# A nanobody interface on Alicyclobacillus multiubiquitin

The surface covered by this nanobody combines a stretch of β-strand, bearing a phenylalanine and basic side chains, with neighbouring polar loops. It belongs to multiubiquitin from *Alicyclobacillus*, and the sequence shown may be a single domain of that protein. Every structure and every effect on binding described here is computed rather than measured.

Target sequence: MADHDQSHHDHDGNIFIDKKRYPIEKDAMTGSELKSLAGIPQDYELWLEVHSGEDDKIENTQSIELKSGMKFFSVPPVINPGSGR

Starting nanobody: EVQLVESGGGLVQAGGSLRLSCAASGFTFSSNDMTWYRQAPGKEREWVAAISSGGTTYYADSVKGRFTISRDNSKNTVYLQMNSLKPEDTAVYYCNVDVQTDDGGIDDYWGQGTQVTVSS

Predicted starting complex, target first:
């Protein structure tokens, strides 16, 4: 029985990682899980695009509630960068 | 080819309501998730609400309980019903869609936006 107050399954929207579409299949995922989903090495940075002066960096252990339309991008490991973007 | 045209913005007093529309063309509307963003002066563009092709809705915490996203596939239109408006809701509201290209990539498209101004 049950589970009849499921308004809609969390399996119905999509997120985007490095410009590829991934169906949402969980309410939340960690940065590590998102990287694994997209085949991104764990030592890459993962960022959530927010169109501000800075985007949100997602740590491997950080849990993110997934919402359709979220756009993530990866960045190779930083080698002592001299500046921001 | 892909076009998104927002409408329904305007000036409204705090506590009031507005209904935004986004008319879409140039892609298969019924197969795509649709998203509303907003951008206030001097602030980042903020994700607001989304509706999947199957009708599942998602909301930013700041608008839950006040905003309702819906779609009408027969009219290729997505809506944002905004109730209990607050001055902090003042922004240009943008409709967004991410469309898969033939090579497996994603192209994102944005409308020109519609201004919502909430006076206190």
């Amino acid at each position: 029985m049950a589970d009849h107050d499921q308004s809609h399954h969390d399996h119905d929207g999509n997120i985007f990682i490095d410009k590829k579409r991934y169906p949402i299949e969980k309410d939340a995922m960690t940065g590590s899980e998102l990287k694994s989903l997209a085949g991104i090495p764990q030592d890459y940075e993962l960022w959530l695009e927010v169109h501000s002066g800075e985007d949100d960096k997602i740590e491997n252990t950080q849990s993110i509630e997934l919402k359709s339309g979220m756009k993530f991008f990866s960045v190779p490991p930083v080698i002592n960068p001299g500046s921001g973007r | 080819e892909v076009q998104l045209v927002e409408s329904g913005g305007g000036l409204v007093q705090a506590g009031g309501s507005l209904r935004l529309s986004c008319a879409a063309s140039g892609f298969t509307f019924s197969s795509n998730d649709m998203t509303w963003y907003r951008q206030a002066p001097g602030k980042e563009r903020e994700w607001v609400a989304a509706i999947s092709s199957g009708g599942t809705t998602y909301y930013a915490d700041s608008v839950k309980g006040r905003f309702t996203i819906s779609r009408d596939n027969s009219k290729n239109t997505v809506y944002l019903q905004m109730n209990s408006l607050k001055p902090e809701d003042t922004a240009v509201y943008y409709c967004n869609v991410d469309v898969q290209t033939d090579d497996g990539g994603i192209d994102d498209y944005w409308g020109q936006g519609t201004q919502v101004t909430v006076s206190s």

Residues are numbered sequentially along each chain, not by an antibody scheme, and belong to the binder unless marked as the target's. In the starting model, CDR3 lies along target F16, K19 and K20, while D33 in CDR1 reaches target N14 and S68. CDR2 spans target D12, K67 and S68, and framework residues Y37 and W47 meet the target's 67–71 segment. Each variant is compared with the parent sequence, the best design up to that point.

## CDR3 near target R21

With Q100D, the modelled interaction gets stronger. Q100 only grazes target R21, whereas aspartate forms a salt bridge with it, and the backbone of D98 gains a hydrogen bond to the same arginine. Offering a negative charge to this basic side chain is the likely benefit. D100 enters the parent sequence.

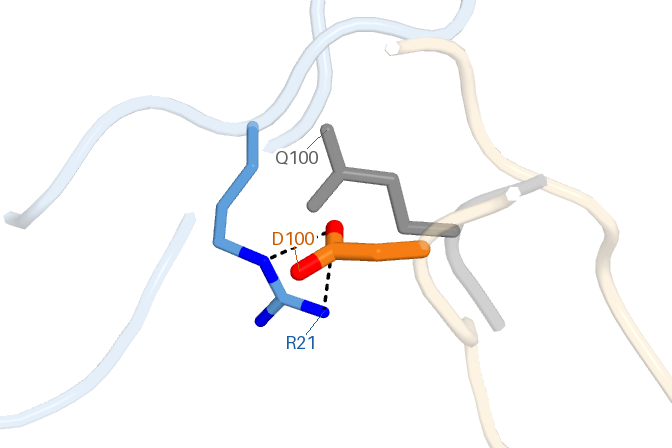
Q100D beside target R21, with the old side chain in gray, the new one in orange and target residues in blue. Each close-up shows one of several predicted models, with close polar atoms joined by dashes; a bond that most other predictions lack is treated as absent in the text.

## CDR2 and the loop around target D12

G55N ranks lower. G55 in CDR2 lightly brushes target D12, and asparagine finds no lasting partner, although framework R45 now rests against target H51. The contacts say little about the loss; the loop may need a backbone shape that glycine adopts more easily. G55 stays.

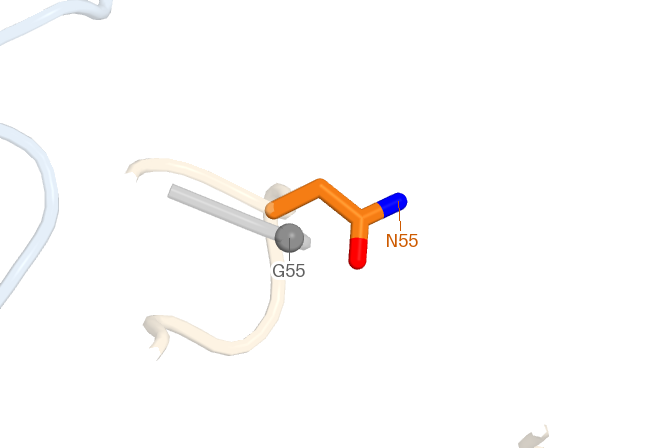
G55N, with no target residue near enough to be drawn.

T56N weakens the modelled interaction. Asparagine keeps the threonine's hydrogen bond to target D12 and adds one to the backbone of target D10, while the G54 backbone also bonds to target D12. These contacts do not explain the decline, and they show that extra hydrogen bonds need not improve a design. T56 is retained.

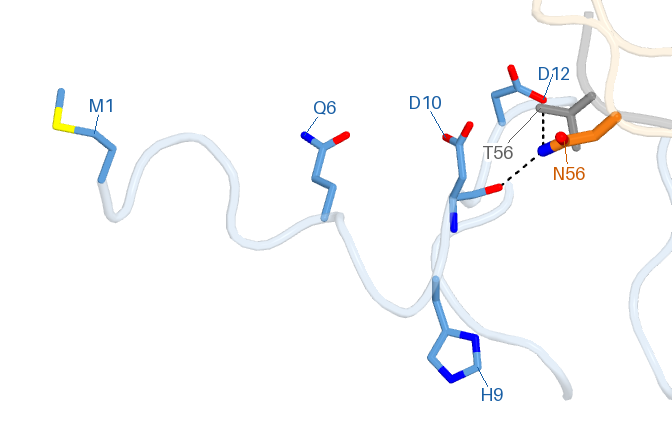
T56N with target H9, D10 and D12 among the residues drawn.

The combination N32D/S52H/G54K/D100E ranks far lower, and the nanobody can no longer be placed reliably on the target. In the parent, S52 hydrogen-bonds to target D12, with G54 at that residue's fringe, while D100 pairs with target R21 and N32 in CDR1 skirts it. Larger CDR2 side chains could crowd the loop, or glutamate could misplace the charge, but no single cause can be assigned. None of these substitutions is kept.

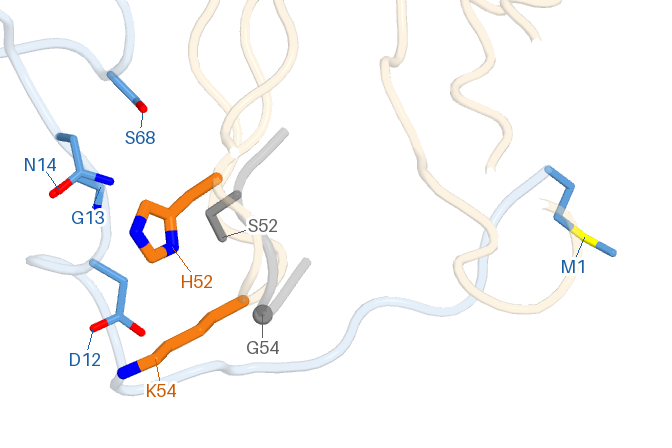
S52H and G54K near target D12, G13, N14 and S68.

## CDR3 along the target strand

For I106L, the modelled interaction is weaker. I106 lies against target F16, K19, K20 and R21 and makes a main-chain hydrogen bond with target K19. Leucine loses both that bond and the contact with target K20. Isoleucine branches at the β-carbon, which favors an extended backbone, so moving the branch outward may disturb the pairing. The parent is unchanged.

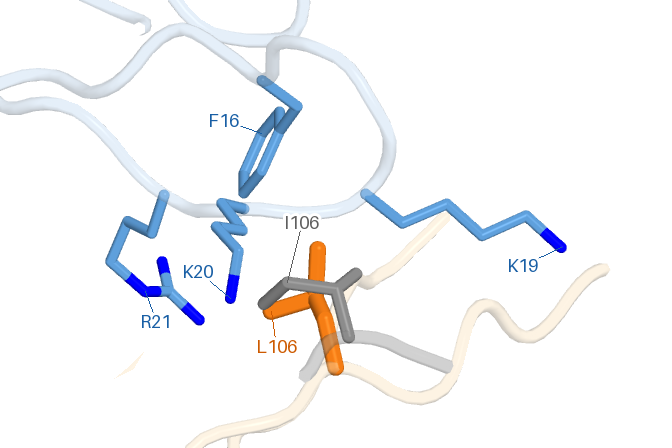
I106L against target F16, K19, K20 and R21.

At the same position, I106V ranks higher. Valine also gives up target K20, but it stays against target F16, K19 and R21 and preserves the main-chain bond. The comparison with leucine suggests that β-branching and backbone pairing matter more than the K20 contact. Why valine surpasses isoleucine is less clear, though its smaller size may ease the fit. V106 is carried forward.

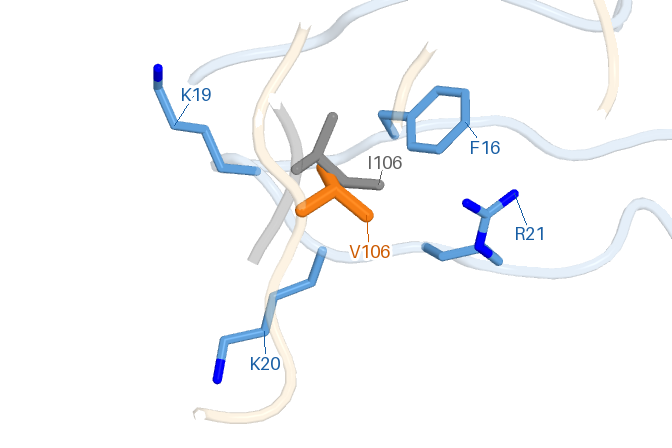
I106V against target F16, K19, K20 and R21.

D33H/T56R/N96Q/V106W ranks far below the parent, with no dependable binding arrangement. The substitutions reach across the interface: D33 normally bonds to target N14 and S68, T56 to target H9 and D12, and N96 in CDR3 to target K71. Tryptophan may also be too large for valine's place on the strand, but its effect cannot be separated from the others. The variant is dropped.

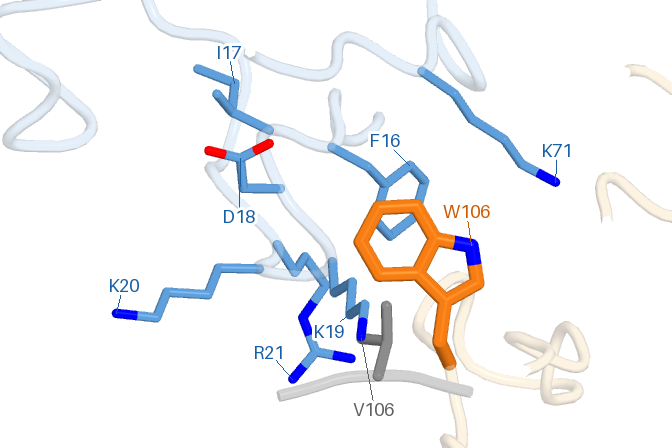
V106W among target F16, K19, K20, R21 and K71.

## CDR1 and CDR2 around target S68

With D33W alone, the modelled interaction becomes much weaker and the position of the nanobody uncertain. D33 hydrogen-bonds to target S68 and to both the side chain and backbone of target N14. A bulky indole cannot reproduce the compact bonding geometry of a carboxylate, and it probably crowds this polar site. D33 remains.

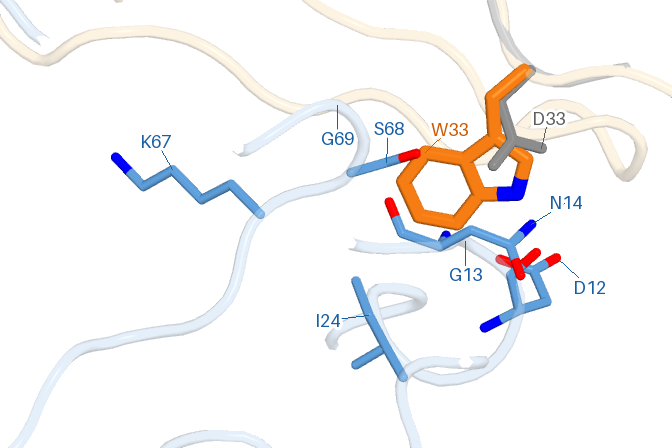
D33W laid onto the earlier design's pose, near target N14, S68 and G69.

Y58L ranks much lower, again without a well-defined complex. The ring of Y58 in CDR2 rests on target K67 and S68. Leucine is hydrophobic but shorter, and lacks both the flat face and the hydroxyl, so it presumably covers this loop poorly. The parent keeps Y58.

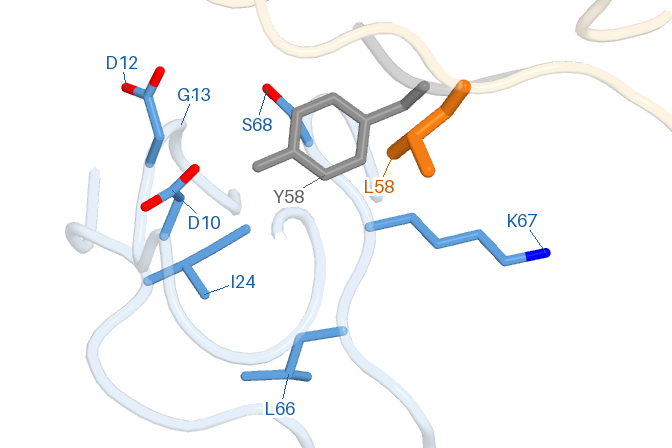
Y58L with target G13, I24, K67 and S68 among its neighbours.

## Across the CDR surface

G105F leaves the modelled interaction essentially unchanged. G105 in CDR3 makes only glancing contact with target K19 and K20, whereas phenylalanine lies against both. Flexible lysines may offer too little firm surface to reward a ring. The substitution is not adopted.

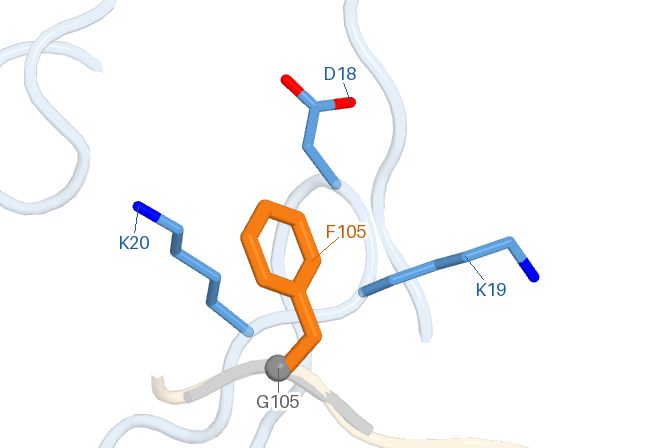
G105F beside target D18, K19 and K20.

On its own, T56R ranks about level with the parent. Threonine bonds to target D12 and to the backbone of target H9. Arginine gives up these bonds and leans on target D12 without forming a salt bridge, while Y58 gains a bond to that residue's backbone. Gains and losses appear to cancel, and T56 stays in the parent.

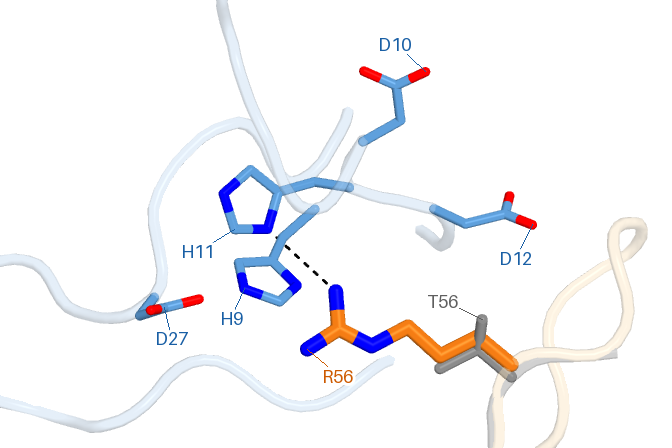
T56R near target H9, D10, H11 and D12.

D33Y makes the modelled interaction far weaker and leaves the binding geometry unresolved. Tyrosine has a hydroxyl, but holds it well beyond where aspartate meets target N14 and S68. Together with the tryptophan result, this suggests that the site needs a short polar side chain, although size and charge are not tested separately. D33 is kept.

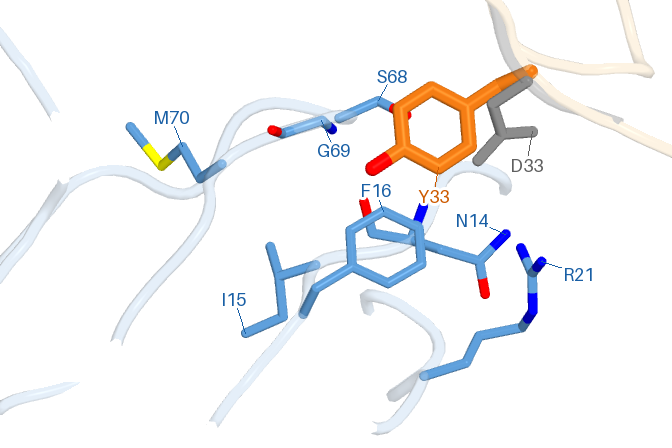
D33Y laid onto the earlier design's pose, near target N14, F16, S68 and G69.

Y59W makes no appreciable difference to the ranking. This CDR2 position bonds to target K67 through its backbone, which tryptophan does equally, so the choice of ring seems to matter little. Y59 is retained.

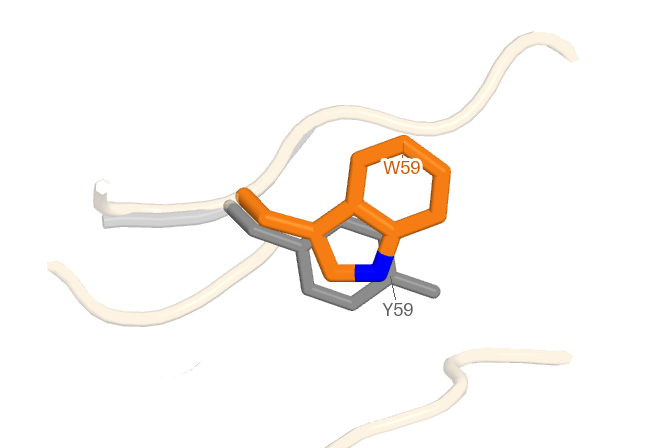
Y59W, with no target residue within drawing range.

## CDR2 and the adjoining loops

A50L/G55F/T56S/Y58W ranks far lower, and no credible complex emerges. In the parent, A50 sits against target S68, Y58 covers target K67 and S68, and G55 and T56 face target D12. Adding so much bulk to CDR2 may keep it from seating, though the responsible substitution is unknown. The parent stands.

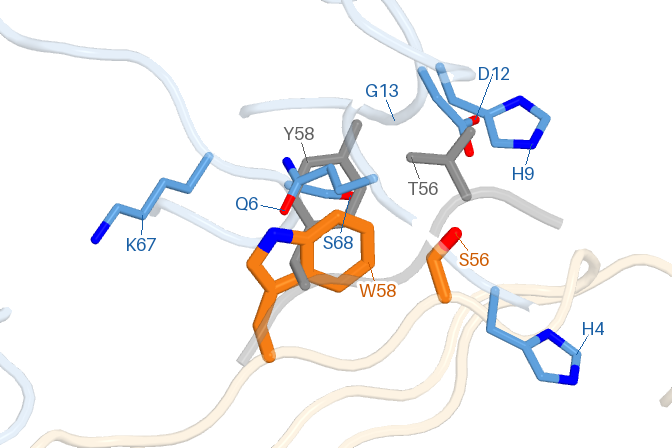
Y58W and T56S near target H9, D12, K67 and S68.

With S52G/G54H/T56R/D108S, the modelled interaction gets stronger. Position 52 loses its hydrogen bond to target D12, but the backbones of S53, H54, G55 and R56 now all bond to that residue. H54 and R56 also lie against it, and R56 bonds to target H11 in place of threonine's contact with target H9. Position 108 in CDR3 remains peripheral, and D33 comes close to the similarly charged target D12.

Removing the serine side chain may let the CDR2 backbone cradle the aspartate. T56R alone is neutral, so it is unlikely to be the sole cause, and no substitution can be credited individually. All four enter the parent sequence.

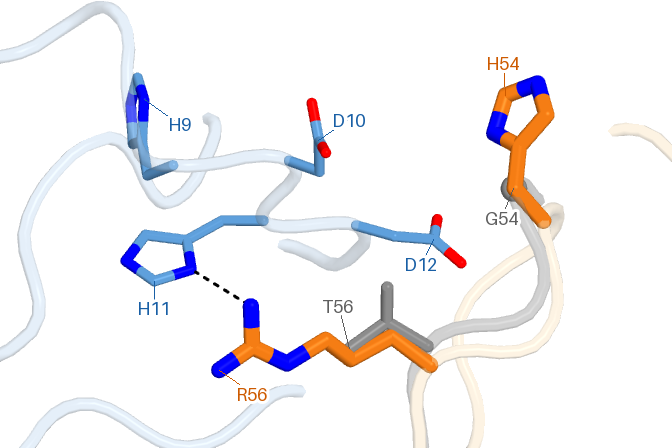
T56R and G54H beside target H9, D10, H11 and D12.

N32D/D33S/D98I/D100V ranks far lower, with no trustworthy placement on the target. The variant puts an acid at marginal position 32 but removes those at 33, 98 and 100, which engage target N14 and S68, K71, and R21 respectively. Nonpolar side chains at 98 and 100 cannot form the parent's salt bridges. That loss plausibly contributes, although the effects are not separable, and the variant is discarded.

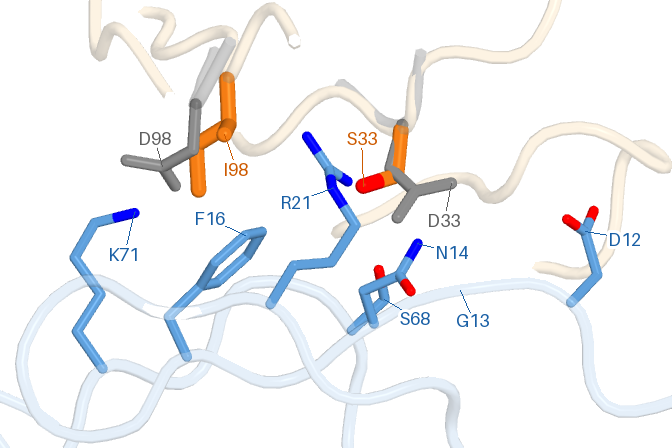
D33S and D98I laid onto the earlier design's pose, near target N14, F16, R21, S68 and K71.

## The interface as a whole

The best design carries S52G/G54H/T56R/Q100D/I106V/D108S. It ranks far above the starting nanobody, and its interface is predicted with confidence.

Final sequence: EVQLVESGGGLVQAGGSLRLSCAASGFTFSSNDMTWYRQAPGKEREWVAAIGSHGRTYYADSVKGRFTISRDNSKNTVYLQMNSLKPEDTAVYYCNVDVDTDDGGVDSYWGQGTQVTVSS

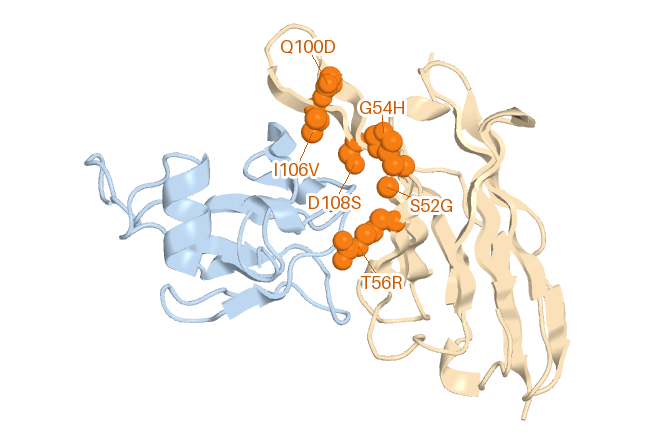
The final complex, with the target in pale blue, the binder in pale orange and side chains that differ from the start as orange spheres.

The predictions favor a binder with aspartate at 100 to meet target R21, and a small β-branched residue at 106 that lies on target F16 while pairing with the backbone of target K19. They favor keeping D33 for target N14 and S68, and the Y58 ring over target K67 and S68. Target D12 is best served by a cradle of CDR2 backbone, obtained here with G52, H54 and R56 in combination. D98 and N96 engage target K71, with Y37 and W47 supporting the same segment, though none is tested alone.

The predictions disfavor aromatic residues at 33, leucine at 58 or 106, and asparagine at 55 or 56. Larger side chains at 59 and 105 are tolerated but bring no predicted gain.